The target is 5-formyltetrahydrofolate cyclo-ligase: MEKSEKNDIRALIKEQRRSLESAAESLWNDSICEQLLNMDDILKAFCVYCYVSFRREAGTWRFMETLLKQGKCVAVPKVVGKNLEFYSISGKTDLEEGVMGIMEPKPSCLRIHDPGAPVIVPGIAFDQSGNRIGYGGGYYDRLFEKEPNHPRIAIAYGFQILEHIPTEPHDKRVDWIITP

The starting design is a 93-residue minibinder: SDDDSVQLVIFKKGRRLALTLIVKVGNRKYRLYAMLDEDGNLTMALKITEEDDDGNKRIRYFMWRFRPGREPESGEISEEEYYDLLEDFLIFV

Structure prediction before any mutation:
């Protein structure tokens, strides 16, 4: 089966992201942040794995900054070979622009290995069953295959929630989907 | 200089080709992303960062698009347009 259906969804969602108004985006990010901060898995965690939001993705900076102020460990992903590794940061000055143009932790950052840490999961589209379409690299699918005990908390704007997501055998589901 | 560098990464996926080229020379850094699809459409996006002696940065963005049977397209673009192209690149690879 071709990946053309997934790519059609990616194109559709990208177009909707382009038309976001800043005021709506800000309000949605605040709602998502507040919901995340009140989740039991987040409240009890010493360390949280969290992606660094890119452009018009559901924003993660207010959430990460709040966790840092609370004294929690915040670990962000870096692509190493075909896998993700997670590295502790103290703020934006610990980040640099990676080869793919996504912000990554600097080489001086400490690698974190906490196979029970809650993971804030990015994606382009989701459905109510927890299925997810990412950018197509399979990085989170491989993470969850290797480390199956992470709580998997996706965040998304409302328009990213579809009735049906096409799936393949190796796709991994998320446990929660937080929307504005 | 000692801080100068070149980094080139090439992606091949069937008939699709893509590359990342990052060049740092002196106080300038060039980031080029290029993707060539199965139909022969070539799209490129370039980010140029120049840092002055005071640490202030000037950033400019450019694009090129070559489609078979059509006139070439190029020019300086906005930050928003550049990052839209980068998102296309991330999906493409």
């Amino acid at each position: 089966m071709e990946k053309s259906e997934k790519n059609d969804i990616r194109a559709l969602i990208k177009e909707q992201r382009r038309s976001l108004e800043s005021a709506a985006e800000s309000l949605w990010n605040d709602s998502i942040c507040e919901q995340l901060l009140n989740m039991d898995d987040i409240l009890k965690a010493f360390c949280v794995y969290c992606y660094v939001s890119f452009r018009r993705e559901a924003g993660t900076w207010r959430f990460m900054e709040t966790l840092l102020k609370q004294g929690k460990c915040v670990a962000v992903p870096k692509v190493v070979g075909k896998n993700l590794e997670f590295y502790s940061i103290s703020g934006k000055t610990d980040l640099e622009e990676g080869v793919m143009g996504i912000m990554e932790p600097k080489p001086s950052c400490l690698r974190i290995h906490d196979p029970g840490a809650p993971v804030i999961v990015p994606g382009i589209a989701f459905d109510q069953s927890g299925n997810r379409i990412g950018y197509g690299g399979g990085y989170y699918d491989r993470l969850f295959e290797k480390e199956p005990n992470h709580p998997r908390i996706a965040i998304a704007y409302g328009f990213q929630i579809l009735e049906h997501i096409p799936t393949e055998p190796h796709d991994k589901r998320v446990d929660w989907i937080i929307t504005p | 200089s000692d801080d100068d560098s070149v980094q080139l990464v090439i992606f091949k996926k069937g008939r699709r080709l893509a590359l990342t080229l990052i060049v740092k020379v002196g106080n300038r850094k060039y980031r080029l992303y290029a993707m060539l699809d199965e139909d022969g459409n070539l799209t490129m996006a370039l980010k140029i960062t120049e840092e002055d002696d005071d640490g202030n940065k000037r950033i400019r963005y450019f694009m090129w698009r070559f489609r078979p049977g059509r006139e070439p397209e190029s020019g300086e673009i906005s930050e928003e347009e550049y990052y839209d192209l980068l998102e296309d690149f991330l999906i493409f690879v």

The target site has a hydrophobic patch (Phe54, Ile102, Ile124, Tyr135) bordered by basic residues (Arg10, Lys14, Arg17, Arg18, Arg55, Arg56). The binder's helix lies across both, while its strands meet target Glu97 and the loop carrying Val99 and Met100.

All structures and outcomes here are computed predictions of the interface, not measurements. Each mutant introduces substitutions into the best binder so far, called the reference.

## Mutant 1

Arg15→Asn and Val25→Ile change a loop and a strand residue, neither in steady contact with the target. The pair is predicted to be tolerated but brings no gain, so it is not kept. The new side chains also stay clear of the interface.

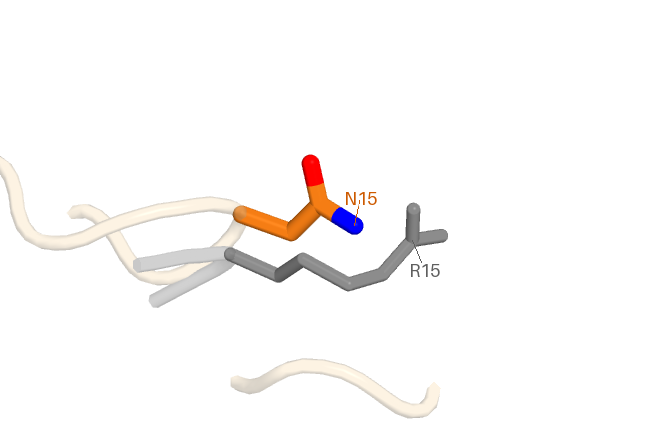
Arg15→Asn, with no target residue near enough to draw; close-ups show old side chains gray, new ones orange and target residues blue. Throughout, dashed lines are the polar contacts of just the one model drawn; the text goes by what most predictions agree on, which may be fewer bonds.

## Mutant 2

Phe89→Tyr and Leu90→Val alter two helix residues resting on target Met100; Leu90 also touches target Phe54, Ile102 and Tyr135. A weaker binder is expected. Tyr89 keeps its contact, but Val90 reaches only Tyr135, suggesting that valine is too short to span the patch.

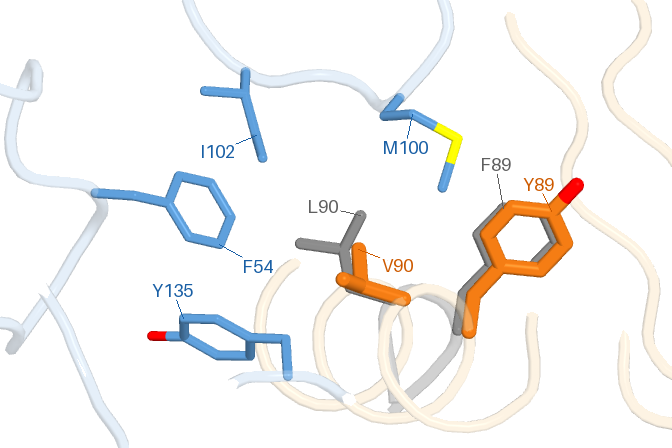
Leu90→Val and Phe89→Tyr with target Phe54, Met100, Ile102 and Tyr135.

## Mutant 3

Phe11→Ser and Ile22→Val shrink residues touching target Met100 and Val99. Asp84→Tyr and Glu87→Gln replace acids paired with target Arg18 and Arg17. The combination is predicted to be damaging. Ser11 loses contact, Val22 only grazes Val99, and both salt bridges vanish. New contacts, including a hydrogen bond from Tyr84 to target Glu15, apparently cannot compensate.

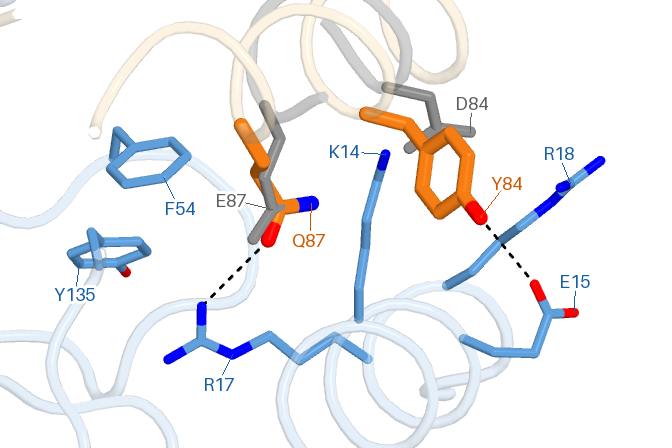
Glu87→Gln and Asp84→Tyr with target Lys14, Glu15, Arg17 and Arg18.

## Mutant 4

Ser78→Asp changes a loop residue outside the interface, and Glu80→Asp shortens an acid bridging target Arg55 and Arg56. These are predicted to be tolerated, leaving the reference unchanged. Asp80 keeps both salt bridges, so charge may matter more than length here.

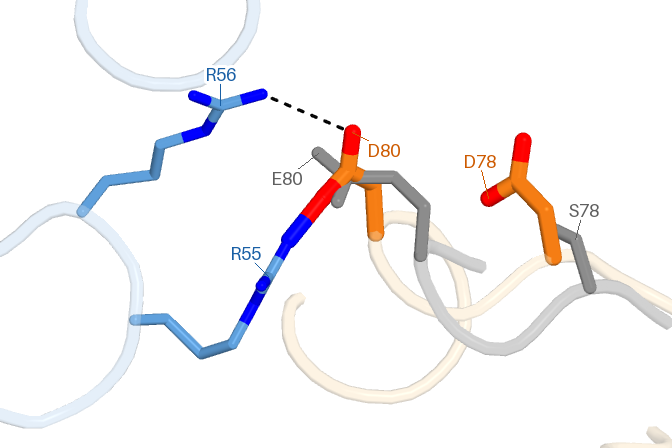
Glu80→Asp and Ser78→Asp with target Arg55 and Arg56.

## Mutant 5

Tyr83→Glu replaces a ring lying against target Phe54 and Arg55, while Ile91→Glu replaces a side chain touching target Arg10, Ile124 and Tyr135. The mutant is expected to be a weaker binder. The glutamates pair with target Arg55 and Lys14, respectively, but salt bridges probably cannot repay the lost hydrophobic packing.

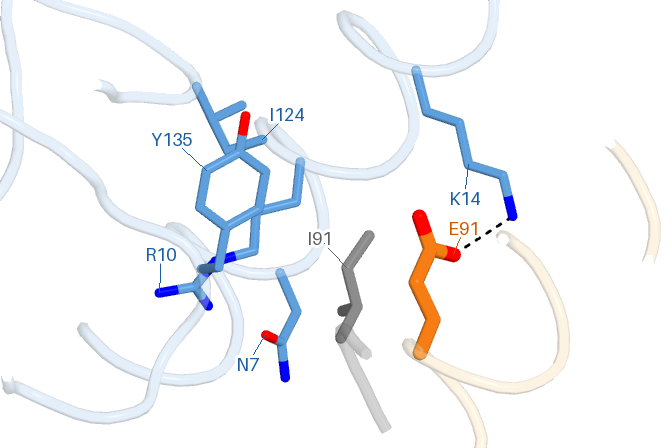
Ile91→Glu with target Arg10, Lys14, Ile124 and Tyr135.

## Mutant 6

Asp53→Glu and Phe66→Tyr, both outside the interface, accompany Glu80→Asp and Glu87→Arg. Glu80 bridges target Arg55 and Arg56; Glu87 pairs with target Arg17, touches Lys14 and hydrogen-bonds to Tyr135. The set is predicted to be advantageous and becomes the reference.

Arg87 lies against target Arg17, Phe54, Ile124 and Tyr135 and hydrogen-bonds to the backbone of Arg55, which also gains a salt bridge from binder Glu79. Arginine's reach and hydrogen-bond donors may outweigh repulsion from Arg17, although its contribution is not isolated.

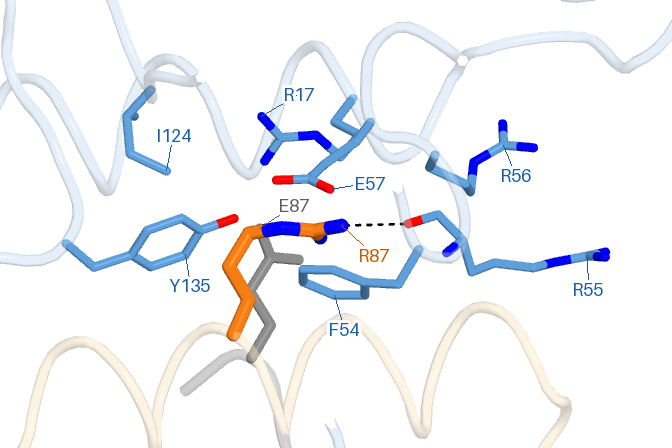
Glu87→Arg with target Arg17, Phe54, Arg55, Ile124 and Tyr135.

## Mutant 7

Gln7→Ile changes a strand residue that just brushes target Val99, and Lys29→Glu changes one with no steady partner. A stronger binder is expected, and both substitutions carry forward. Ile7 and binder Ile22 now pack against Val99, while binder Val9 lets go. Since Glu29 sits near the like-charged target Glu97, hydrophobic packing seems the likelier benefit.

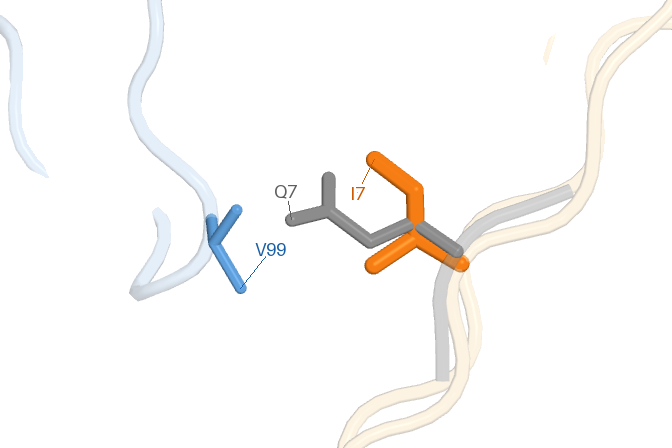
Gln7→Ile with target Val99.

## Mutant 8

Arg87→Lys replaces the arginine spanning target Arg17, Phe54, Arg55 and Tyr135, and Phe89→His replaces a ring on target Met100. This is predicted to be severely damaging. Lys87 keeps the charge but misses the Arg55 backbone, and the more polar His89 leaves Met100. Either loss could contribute.

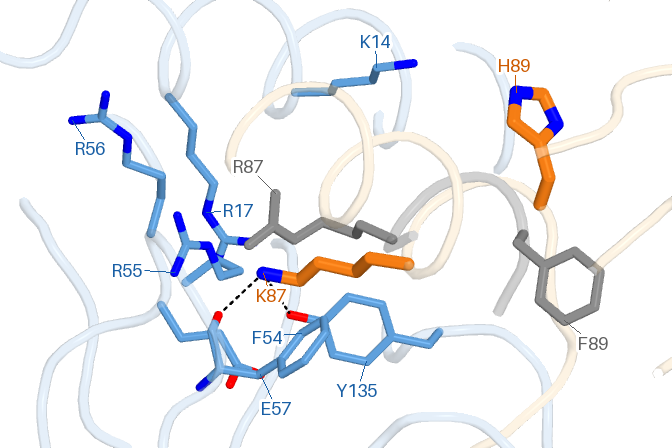
Arg87→Lys and Phe89→His with target Arg17, Phe54, Arg55 and Tyr135.

## Mutant 9

Phe11→Val shortens a residue touching target Met100, while Arg87→Tyr replaces the donor to target Arg55's backbone. The pair is predicted to be damaging. Val11 makes no steady contact. Tyr87 packs against target Lys14, Arg17, Ile124 and Tyr135 without arginine's hydrogen bonds, so bulk alone may be insufficient.

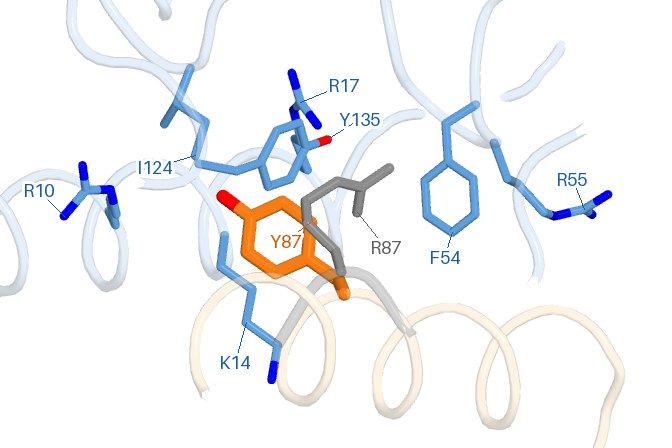
Arg87→Tyr with target Lys14, Arg17, Ile124 and Tyr135.

## Mutant 10

Ile7→Leu, Lys47→Ser, Arg87→Pro and Asp88→Ala alter partners of target Val99, Glu97, Arg55 and Lys14, respectively. A much weaker binder is expected. The model finds no reliable placement, so new contacts are unknown. Proline may distort the helix, and two salt-bridging side chains are removed as well.

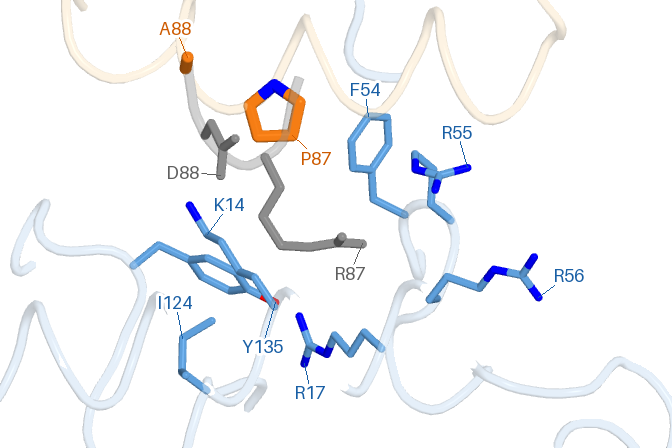
Arg87→Pro and Asp88→Ala with target Lys14, Arg17, Phe54 and Arg55.

## Mutant 11

Ile7→Gln restores the original residue beside target Val99, and Leu90→Arg replaces the leucine on the hydrophobic patch. Together they are predicted to be damaging. Gln7 hardly reaches Val99, while Arg90 retains target Met100, Ile102 and Tyr135 but loses Phe54. A charge probably fits poorly among these nonpolar neighbours.

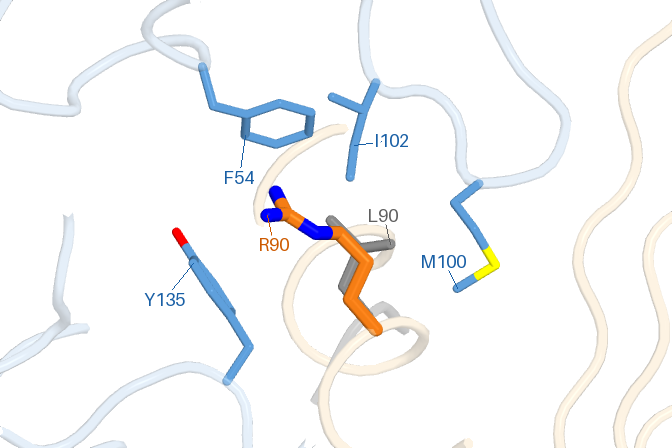
Leu90→Arg with target Phe54, Met100, Ile102 and Tyr135.

## Mutant 12

Lys47→Arg and Arg87→Glu change partners of target Glu97 and Arg55; Ile59→Val and Pro68→Asp lie outside the interface. This is expected to be a weaker binder. Arg47 preserves its salt bridge. Glu87 pairs with target Arg17 but gives up Phe54 and the Arg55 backbone, making it the likeliest cause despite its complementary charge.

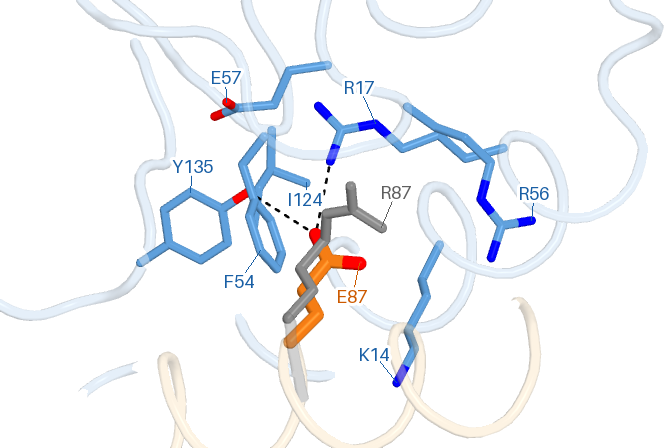
Arg87→Glu with target Arg17, Phe54 and Tyr135.

## Mutant 13

Lys47→Ala and Glu79→Lys replace residues salt-bridged to target Glu97 and Arg55, respectively. The change is predicted to be highly damaging. Ala47 has no steady contact, and Lys79 puts a positive charge against Arg55. Two lost ion pairs plus added repulsion plausibly explain the drop.

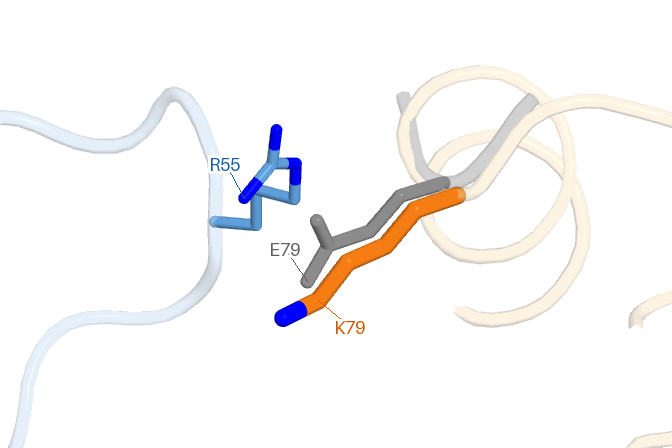
Glu79→Lys with target Arg55.

## Mutant 14

Tyr33→Arg replaces a ring that rests on target Met100 and hydrogen-bonds to the backbone of Val99 and Gly101. Leu86→Arg replaces another partner of Gly101. A far weaker binder is expected, and its position on the target is uncertain. Two long, charged side chains may not fit this close to the target's backbone.

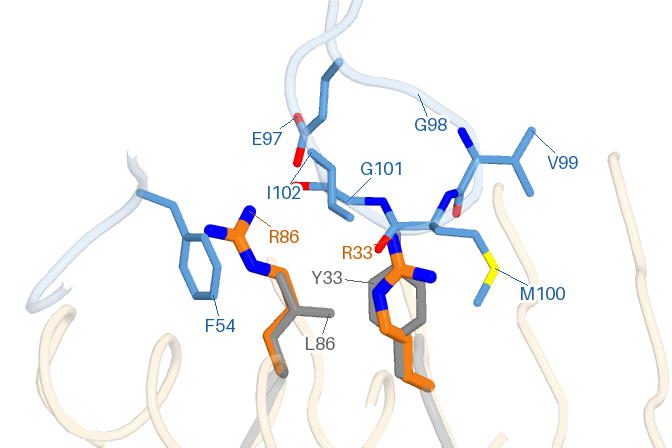
Tyr33→Arg and Leu86→Arg, overlaid on the reference's pose, with target Val99, Met100 and Gly101.

## Mutant 15

Phe11→Met changes a contact with target Met100, and Arg87→Glu changes the residue touching target Phe54 and Arg55. These are predicted to be damaging. Flexible Met11 does not settle on Met100, and Glu87 again exchanges those two contacts for a salt bridge to target Arg17, probably a poor trade.

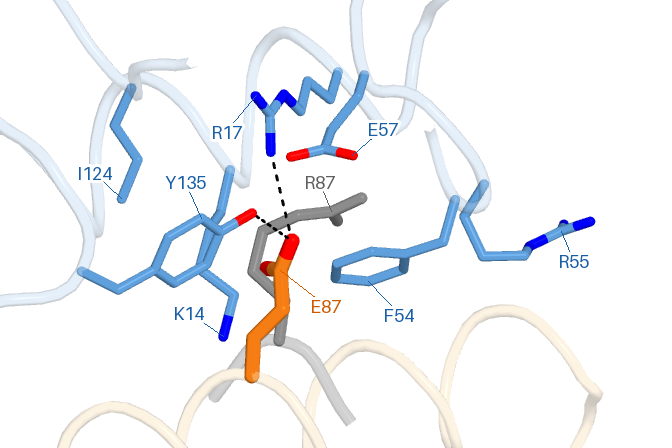
Arg87→Glu with target Arg17, Phe54, Arg55 and Tyr135.

## Mutant 16

Asp80→Glu lengthens the acid bridging target Arg55 and Arg56, while Arg87→Glu, Leu90→Met and Ile91→Glu change three residues touching target Tyr135. The mutant is expected to be a much weaker binder. Glu80 keeps only Arg56, and the other three all leave Tyr135. Glu87 and Glu91 pair with target Arg55 and Lys14, but the lost packing likely dominates.

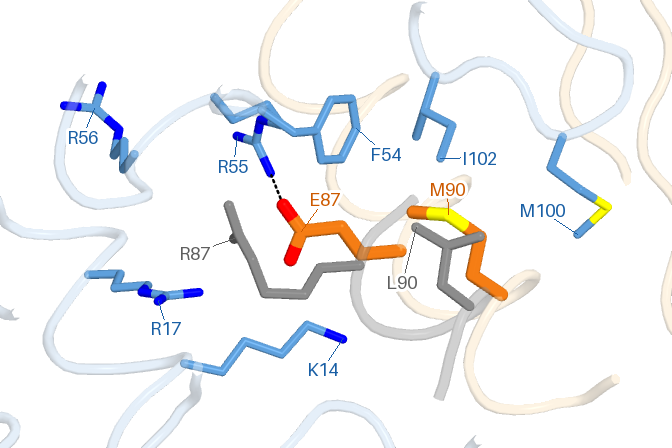
Arg87→Glu and Leu90→Met with target Phe54, Arg55, Met100 and Ile102.

## Mutant 17

Thr20→Ile changes a strand residue touching target Val99, and Ala45→Met changes one without target contacts. The pair is predicted to be advantageous and is kept. Ile20 covers both Val99 and Met100, although binder Ile7 and Phe11 lose their contacts there. Isoleucine retains threonine's strand-friendly branching while adding nonpolar surface, a plausible benefit. Met45 has no steady partner, though an indirect effect remains possible.

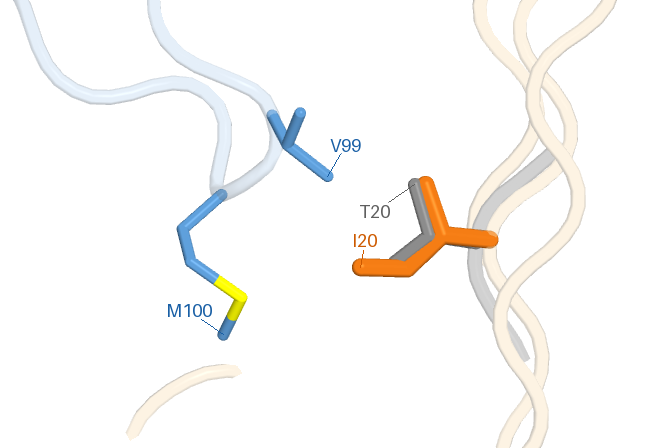
Thr20→Ile with target Val99 and Met100.

## The resulting design

Mutant 17, which inherits the substitutions of mutants 6 and 7, is the best overall and is expected to be a much stronger binder than the start: SDDDSVILVIFKKGRRLALILIVKVGNREYRLYAMLDEDGNLTMMLKITEEDEDGNKRIRYFMWRYRPGREPESGEISEDEYYDLLRDFLIFV

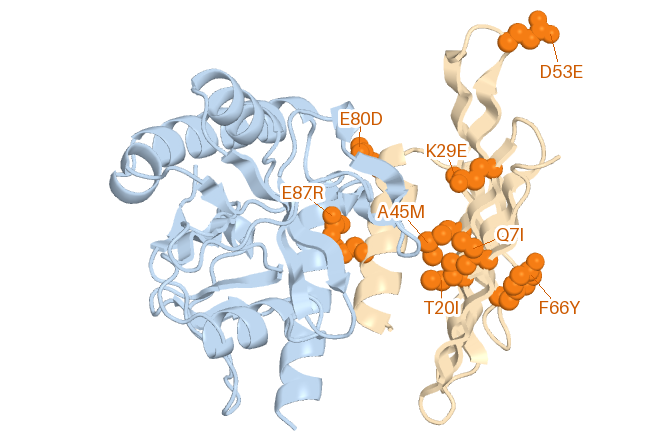
The final complex, with the target pale blue, the binder pale orange and side chains differing from the start as orange spheres.

## What this target wants

On the binder's helix, the predictions favor aromatic or aliphatic residues at Tyr83, Leu86, Phe89, Leu90 and Ile91, around the hydrophobic patch and adjoining loop. They favor acids at 79, 80, 84 and 88 facing the basic border, but arginine at 87, where it combines packing with a hydrogen bond to the target's backbone.

On the strands, they favor isoleucines at 20 and 22 against the target's Val99–Met100 loop, Tyr33 bonding to its backbone, and basic residues at 31 and 47 pairing with target Glu97.

Because substitutions came in groups, these preferences are inferences. The predictions argue against shrinking or charging the hydrophobic contacts, placing proline in the helix, reversing the charge at 79, or giving up packing for another salt bridge.